Scientist: The target is an ester cyclase from Cyanobacteriota, with this sequence: MSAQQNKAIARQFCQQTWGKGNLAIVDELAHPDFKLYYPILSGTLDRESFKSWLVDTHTAFPDLQFTITDAIAEEDKVVISWTAQGTHKGQIKLLNLAPTQKSVSWTGIIIYRIAEGKVIEERGEEDALGFLQQLGLIPAS

The starting design is a 79-residue minibinder: SSKEERFEAMKKEALELLSQYQKKLEKRLKKKKKEGDKEEAKDAENKLKLVKKIKKKIKSGEYNEIIVKYTIKAVKALL

Predicted starting complex, target first:
Amino acid sequence: MSAQQNKAIARQFCQQTWGKGNLAIVDELAHPDFKLYYPILSGTLDRESFKSWLVDTHTAFPDLQFTITDAIAEEDKVVISWTAQGTHKGQIKLLNLAPTQKSVSWTGIIIYRIAEGKVIEERGEEDALGFLQQLGLIPAS
Amino acid sequence: SSKEERFEAMKKEALELLSQYQKKLEKRLKKKKKEGDKEEAKDAENKLKLVKKIKKKIKSGEYNEIIVKYTIKAVKALL
């Protein structure tokens, strides 16, 4: 698979999952051994737990707008930068947090690894501190 | 369990840091009121309200480990 083909797969996966909440794309494009890691998590997620987190995210932010701002591919890896914004209208299960009705805007970077034309790994970083501050949960300067 | 012990230690650390920050804000509020700086006094007062609310939520067990972890990070940056 070329780097350009890998980039196209990762962009589609990212936009359909985080951008649209499309669970069927996970069945189609995630490798059976798919693993996901973000620092806010205490471990890794597999395909099925990733689907659960996608449902939770889009339930918490039903108006979520997710924008890919850049994508760079090298060999089997694709780096995607993104911005997101939404209104906290549903429970955030990860935080055990009832809706606050606050608007939030935050950013991040994802590194995807592609194997056999499938997304096998997602490693992300995001502005979790700013996200929680905007929700009014932790102190801000 | 060791997980429960770690979480209790984190809550204690967060509450200690929040208490230090609360004292800093109380001194700031008193000083800015004396100076007649209404904008800065209001800012300090609003931050005090939030800190007290966060302390209550930690003590009641409402905040999970993730929120407590980021509370510690946030307060360390503010002290």
């Amino acid at each position: 698979m070329s780097a350009q083909q890998n980039k196209a797969i990762a962009r589609q996966f990212c936009q359909q999952t985080w951008g649209k909440g499309n669970l069927a794309i996970v069945d189609e494009l995630a490798h059976p051994d798919f693993k996901l890691y973000y620092p806010i998590l205490s471990g890794t997620l597999d395909r099925e737990s990733f689907k659960s987190w996608l449902v939770d995210t889009h339930t918490a932010f039903p108006d979520l707008q997710f924008t890919i701002t850049d994508a760079i591919a090298e060999e089997d890896k694709v780096v995607i930068s993104w911005t997101a914004q939404g209104t906290h209208k549903g429970q955030i299960k990860l935080l055990n947090l009832a809706p606050t009705q606050k608007s939030v805007s935050w950013t991040g970077i994802i590194i995807y690894r592609i194997a056999e034309g499938k997304v096998i790994e997602e490693r992300g970083e995001e502005d979790a501190l700013g996200f929680l501050q905007q929700l009014g949960l932790i102190p801000a300067s | 369990s060791s997980k429960e012990e770690r979480f209790e230690a984190m809550k204690k650390e967060a509450l200690e840091l929040l208490s230090q920050y609360q004292k800093k804000l109380e001194k700031r509020l008193k000083k800015k009121k004396k100076e007649g700086d209404k904008e800065e006094a209001k800012d300090a007062e609003n931050k005090l309200k939030l800190v007290k609310k966060i302390k209550k939520k930690i003590k009641s067990g409402e905040y999970n480990e993730i929120i407590v972890k980021y509370t510690i990070k946030a307060v360390k940056a503010l002290l």

How does it sit on the target?

Colleague: The structures and binding effects described here all come from computer prediction, with none measured in a laboratory. The binder relies mainly on its third helix, where Ile66, Ile67 and Tyr70 cover a hydrophobic patch that includes the target's Ile40, Leu94, Leu95, Leu129 and Leu132. Further along, the binder's Ala74, Val75 and Leu78 meet the target's tail, from Ile138 to Ser141. Ile54 in the binder's second helix also touches the tail, while its loop residues Tyr63 and Asn64 hydrogen-bond to the target's backbone. This design is our initial baseline.

Scientist: What happens with methionine in place of the binder's Ile67?

Colleague: Ile67 lies against the target's Leu95 and Leu137. With methionine, predicted affinity falls sharply, and the baseline stays. The candidate has no reliable placement on the target. Both side chains are hydrophobic, so the shape of isoleucine may be what matters.

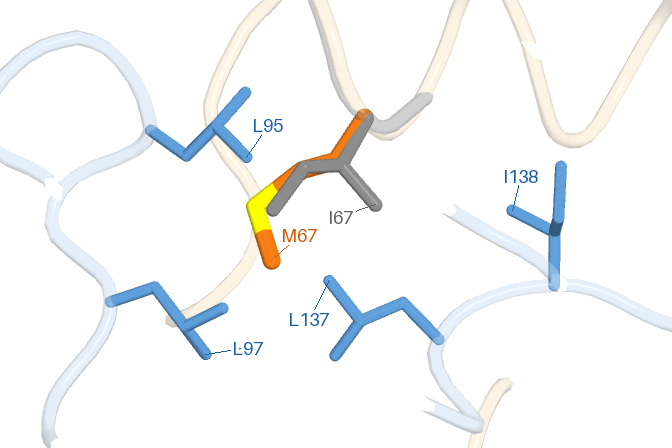
Methionine (orange) in place of the binder's Ile67 (gray), with the target's Leu95, Leu97, Leu137 and Ile138 in blue. These views use one predicted model apiece and draw its polar contacts as dashes; the description keeps to bonds found in a majority of the models.

Scientist: And leucine in place of Ala74, further along that helix?

Colleague: The alanine's methyl group rests on the target's Ile138 and Pro139. Predicted affinity is much lower, so the mutation is dropped. No dependable binding arrangement emerges, perhaps because the helix lies too close to the tail to admit leucine.

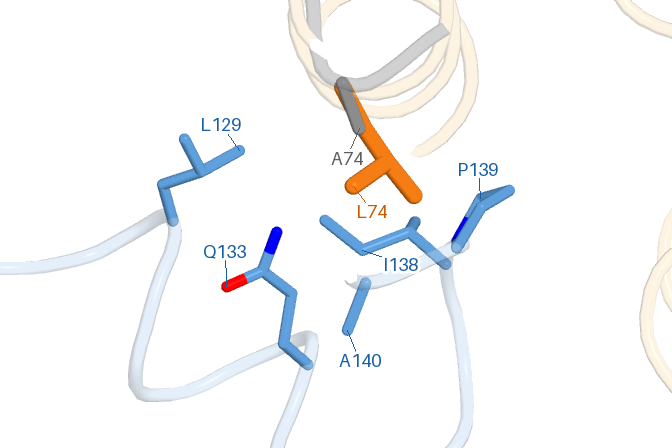
Leucine in place of Ala74, overlaid on the earlier pose, with the target's Leu129, Gln133, Ile138 and Pro139.

Scientist: What about phenylalanine in place of the same Ala74?

Colleague: That puts an aromatic ring where the methyl meets the target's Ile138 and Pro139. Predicted affinity again falls steeply, and alanine stays. The binder's position is uncertain here too, which would fit a shortage of room.

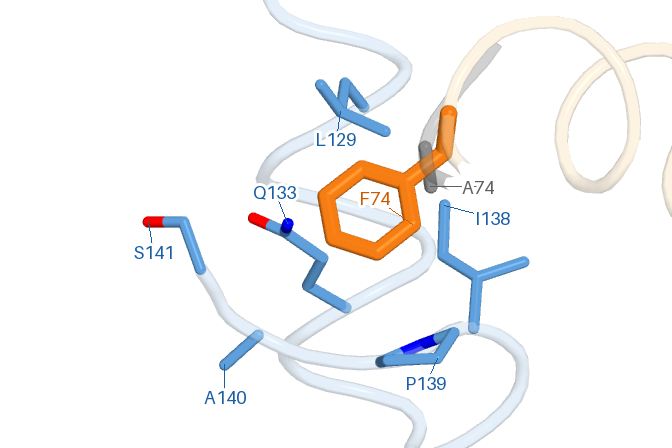
Phenylalanine in place of Ala74, with the target's Leu129, Gln133 and Ile138 through Ser141.

Scientist: How does methionine in place of the binder's Ile66 fare?

Colleague: Ile66, early in the third helix, nestles among the target's Ile40, Leu94 and Leu95. This candidate has far lower predicted affinity and is set aside. There is no trustworthy complex to inspect, but a flexible, unbranched chain may fill that hollow less well than compact isoleucine.

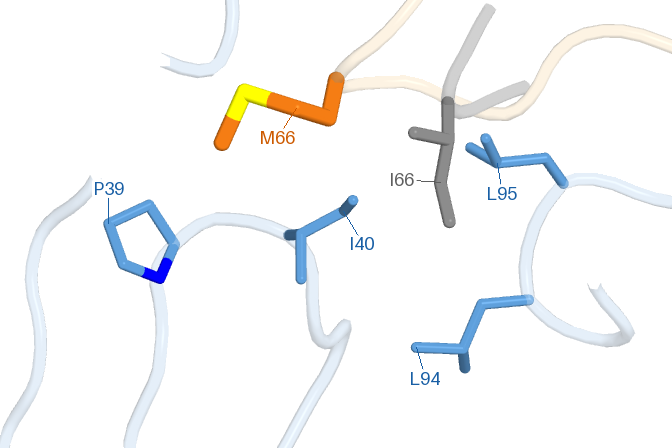
Methionine in place of Ile66, with the target's Pro39, Ile40, Leu94 and Leu95.

Scientist: What does alanine in place of Glu8 do in the binder's first helix?

Colleague: Glu8 has no lasting contact with the target. Predicted affinity is about the same, and the baseline keeps glutamate. Alanine makes no steady contact either, so the charge here seems to matter little to the interface.

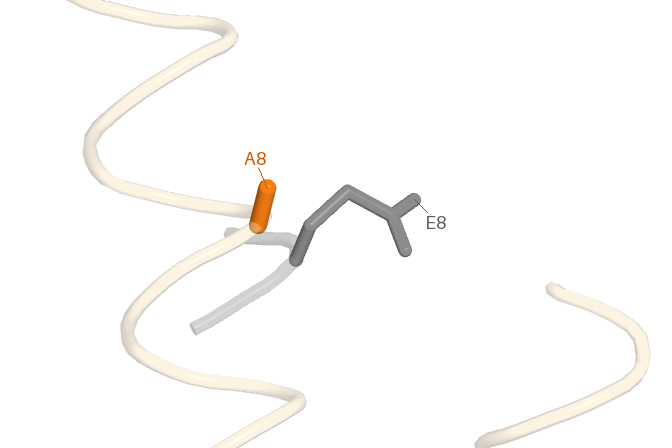
Alanine in place of Glu8, with no target residue near enough to show.

Scientist: And arginine in place of Lys69, in the binder's third helix?

Colleague: Lys69 only grazes the target's Pro39. Predicted affinity rises, and this candidate becomes the baseline. Arginine lightly touches both Pro39 and Ile40 of the target. It keeps the positive charge, and its longer reach and broader tip may suit this edge of the patch, though such faint contacts are thin evidence.

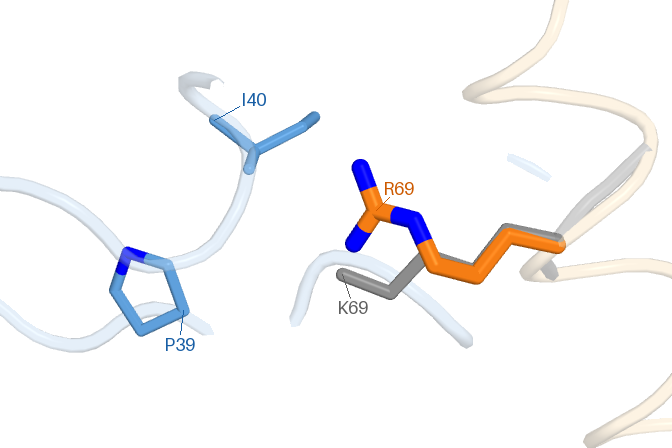
Arginine in place of Lys69, with the target's Pro39 and Ile40.

Scientist: With Arg69 in the binder, what comes of methionine in place of Ile66?

Colleague: The isoleucine still sits against the target's Ile40, Leu94 and Leu95. Predicted affinity falls far below the new baseline, which stands. Once more the binder finds no convincing position, suggesting that the arginine does not relax the demand for shape here.

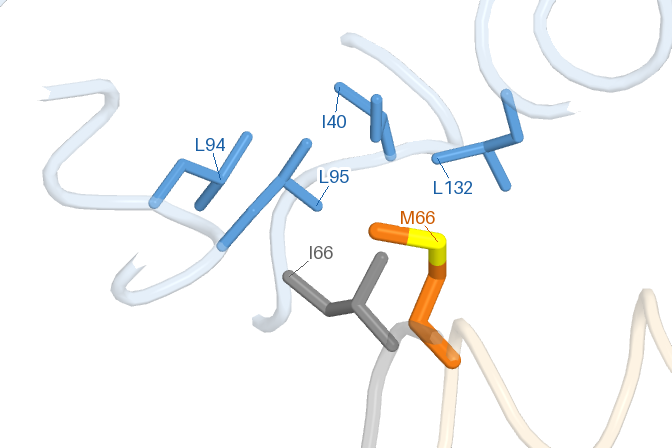
Methionine in place of Ile66, with the target's Ile40, Leu94, Leu95 and Leu132.

Scientist: What about alanine in place of the binder's Glu62?

Colleague: Glu62 is in the loop before the third helix and does not steadily touch the target. Predicted affinity is essentially unchanged, so the mutation is not kept. Alanine also stays clear, which probably explains the indifference.

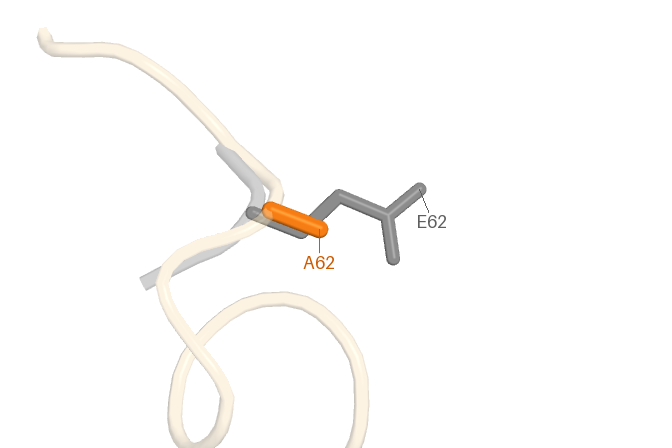
Alanine in place of Glu62, with no target residue close enough to draw.

Scientist: Suppose the binder has valine in place of Ala74?

Colleague: This is the methyl facing the target's Ile138 and Pro139. Predicted affinity is far lower, and alanine remains. No reliable complex results. Valine, leucine and phenylalanine all behave alike, so the likely lesson is that even modest extra bulk does not fit.

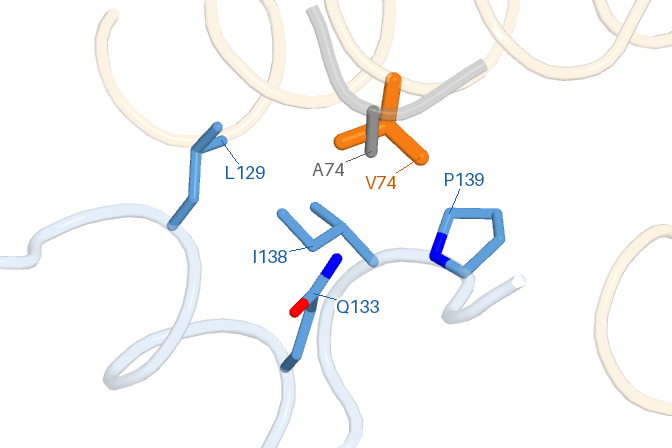
Valine in place of Ala74, with the target's Leu129, Gln133, Ile138 and Pro139.

Scientist: What follows from isoleucine in place of the binder's Tyr70?

Colleague: From the middle of the third helix, Tyr70 lies across the target's Ala128, Leu129 and Leu132. There is a large fall in predicted affinity, and the baseline holds. The binder adopts a different pose, with the isoleucine against the target's Ile109, Glu125 and Glu126. The broad ring probably helps anchor the original arrangement in a way the smaller side chain cannot.

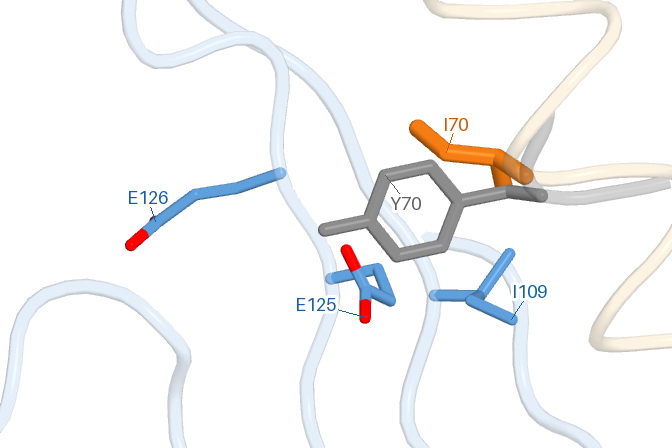
Isoleucine in place of Tyr70, with the old binder overlaid on the new pose beside the target's Ile109, Glu125 and Glu126.

Scientist: And valine in place of the binder's Ile67?

Colleague: That trims one carbon from the side chain touching the target's Leu95 and Leu137. Predicted affinity falls a long way, so isoleucine stays. Valine reaches both leucines, but the binder's Ile54 loses its contact with the target's Leu137. The packing around that leucine may depend on an exact fit among neighbours.

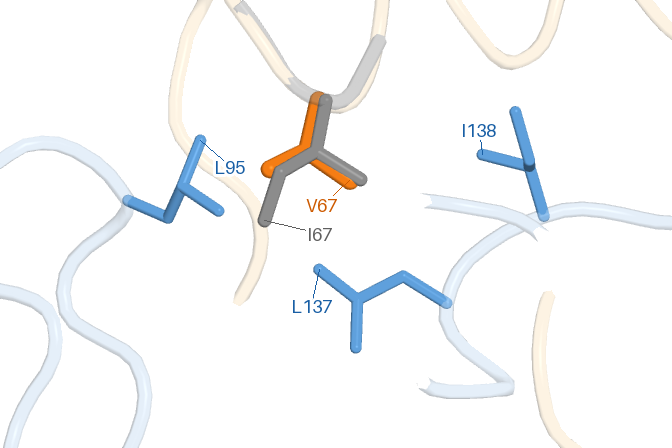
Valine in place of Ile67, with the target's Leu95, Leu137 and Ile138.

Scientist: How about glutamate in place of Asn64, in the binder's loop?

Colleague: Asn64 hydrogen-bonds to the backbone of the target's Leu94 and leans on its Leu95. Predicted affinity is much lower, and the candidate is discarded. Its placement is unresolved. Asparagine's amide can donate a hydrogen bond to a backbone carbonyl, whereas charged glutamate cannot, and a charge beside these leucines may cost more still.

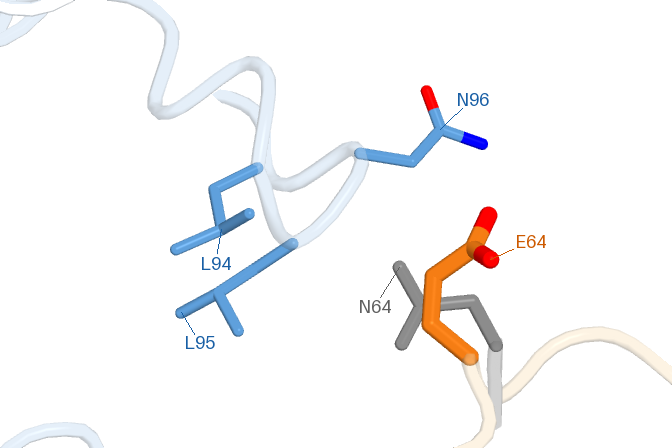
Glutamate in place of Asn64, with the target's Leu94, Leu95 and Asn96.

Scientist: What does methionine in place of Ile67 do now that the binder carries Arg69?

Colleague: The isoleucine bridges the target's Leu95 and Leu137, as before. Predicted affinity falls heavily, leaving the baseline as it is. This time there is a pose, with methionine reaching the target's Leu95, Leu97, Leu132 and Leu137. However, the binder's Ile54 and Tyr63 both stop packing against that Leu137. As with valine, a changed shape seems to unsettle the neighbours, even though methionine itself touches more.

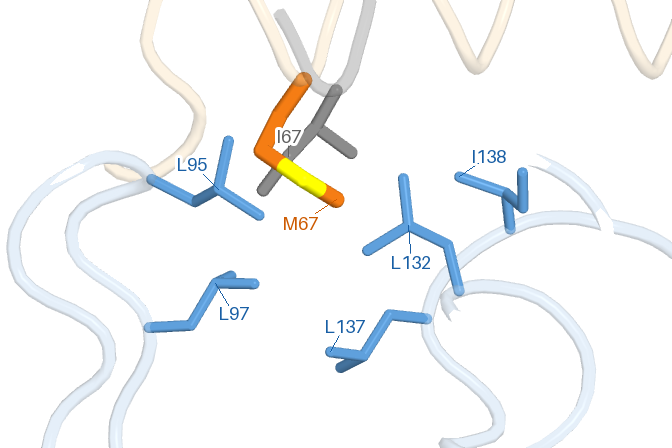
Methionine in place of Ile67, with the target's Leu95, Leu97, Leu132, Leu137 and Ile138.

Scientist: And glutamine in place of the binder's Ala77?

Colleague: Ala77, near the end of the third helix, has no steady contact with the target. Predicted affinity is much higher, and the mutation joins Arg69 in the baseline. Glutamine just brushes the target's Leu129. It suits a helix and can reach a hydrophobic rim while leaving its amide in water, but that light touch does not explain so large a gain.

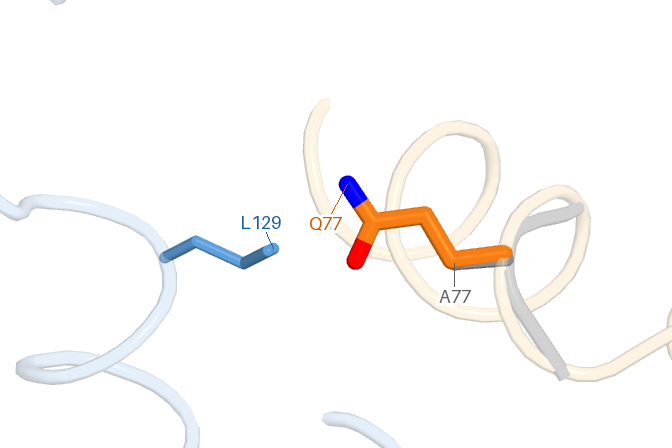
Glutamine in place of Ala77, with the target's Leu129.

Scientist: What happens with tryptophan in place of Leu18, in the binder's first helix?

Colleague: Leu18 makes only glancing contact with the target's Pro139. Predicted affinity falls greatly, and leucine is retained. The binder sits differently, with tryptophan against the target's Ile72. The large ring may disturb the binder's helical packing or favor a competing surface.

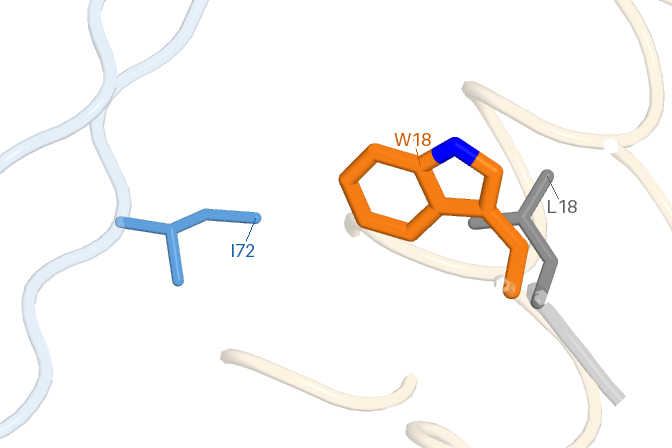
Tryptophan in place of Leu18, with the old binder overlaid on the new pose beside the target's Ile72.

Scientist: What about glutamine in place of the binder's Tyr63?

Colleague: This loop tyrosine both rests on the target's Leu137 and hydrogen-bonds to its backbone. The candidate's predicted affinity is far lower, so it goes no further. Glutamine makes no lasting contact, and the binder's Ile54 also loses that leucine. The binder's Asn64 gains a hydrogen bond to the backbone of the target's Leu95, apparently too little to replace tyrosine's double role.

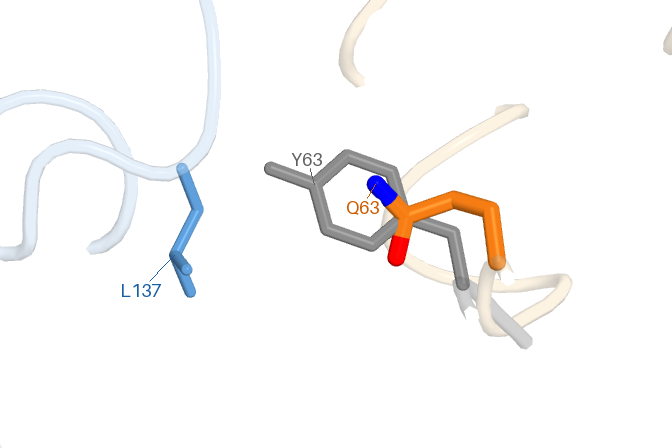
Glutamine in place of Tyr63, with the target's Leu137.

Scientist: And phenylalanine in place of Leu78, at the end of the binder's third helix?

Colleague: Leu78 covers the target's Pro139, Ala140 and Ser141. Predicted affinity holds roughly level, and the baseline keeps leucine. Phenylalanine covers the same residues. The binder's Tyr21 and Lys47 gain hydrogen bonds to the target's backbone at Ala140 and Ser141 respectively, while the binder's Ala74 loses the target's Ile138. These changes may offset one another.

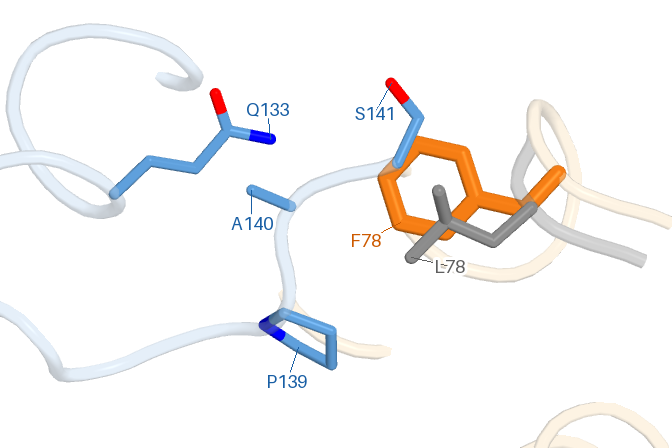
Phenylalanine in place of Leu78, with the target's Gln133, Pro139, Ala140 and Ser141.

Scientist: How does methionine in place of the binder's Ile54 turn out?

Colleague: Ile54 reaches from the second helix to the target's Leu137, Ile138 and Pro139. Predicted affinity is lower by a wide margin, and the baseline stands. Methionine keeps the latter two but misses Leu137. The binder's Tyr21 and Leu50 now meet the target's Pro139, while its own Ala74, Val75 and Leu78 lose contacts along the tail. The tail seems to settle less well against the third helix.

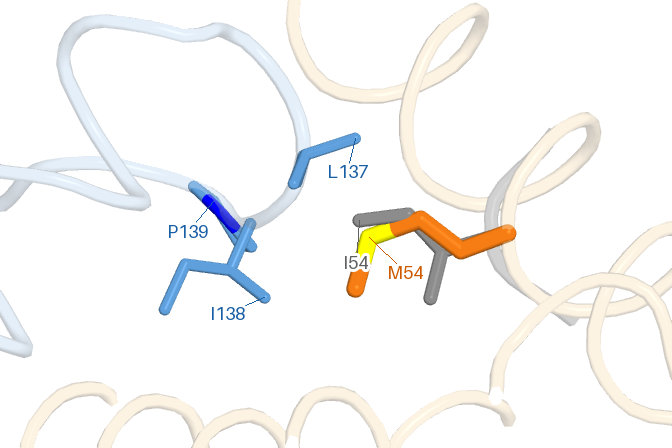
Methionine in place of Ile54, with the target's Leu137, Ile138 and Pro139.

Scientist: What of isoleucine in place of the binder's Thr71?

Colleague: Thr71, in the third helix, skims the target's Ile138 and Pro139. Predicted affinity falls, so threonine stays. Isoleucine presses more fully on that Ile138, but the binder's Tyr63 loses its hydrogen bond to the backbone of the target's Leu137. The added packing may be worth less than that bond.

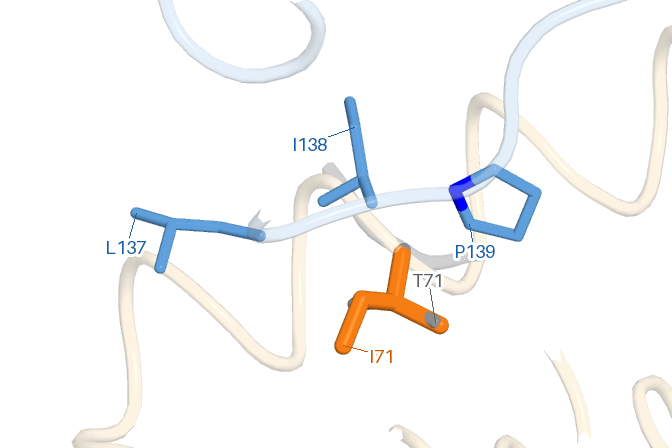
Isoleucine in place of Thr71, with the target's Leu137, Ile138 and Pro139.

Scientist: Which design comes out best overall?

Colleague: It is the one with arginine in place of Lys69 and glutamine in place of Ala77: SSKEERFEAMKKEALELLSQYQKKLEKRLKKKKKEGDKEEAKDAENKLKLVKKIKKKIKSGEYNEIIVRYTIKAVKQLL

Its predicted affinity is far higher than the starting design's, and its interface is modelled with confidence. With both mutations present, the binder's Arg69 hydrogen-bonds to the target's Ser42 and the backbone of its Ile40, and the binder's Tyr70 also reaches that Ile40. Glutamine may therefore help partly by adjusting how the helix sits.

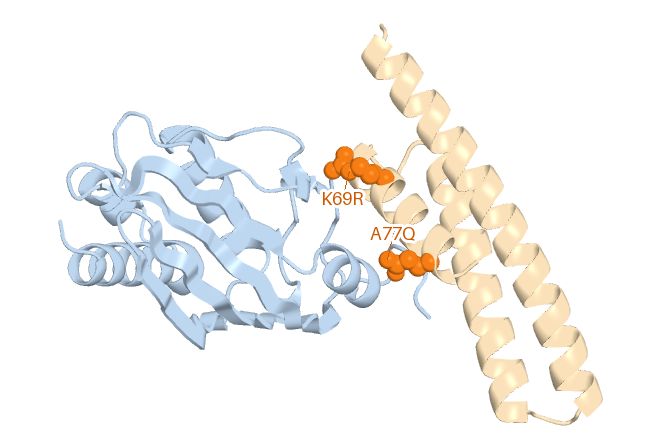
The whole final complex, with the target pale blue, the binder pale orange, and the binder's Arg69 and Gln77 as orange spheres.

Scientist: So what does this target want from a binder?

Colleague: The predictions favor a closely fitted hydrophobic face, with the binder's Ile54, Ile66 and Ile67 against the target's leucine-rich patch and tail, and the broad ring of its Tyr70 on the target's helix. They favor hydrogen-bond donors at the binder's Tyr63 and Asn64 to engage the target's backbone. Along the tail, they favor keeping the binder's Ala74 small and Thr71 modest in size, beside hydrophobic Val75 and either leucine or phenylalanine at position 78. The gains in predicted affinity come from long polar side chains at the rim, the binder's Arg69 and Gln77.

They argue against methionine at those three isoleucines, valine at binder position 67, added bulk at 18, 71 or 74, glutamate at 64, and giving up either the Tyr63 or Tyr70 ring. In particular, they disfavor mutations that loosen the contacts around the target's Leu137, even when new contacts appear elsewhere.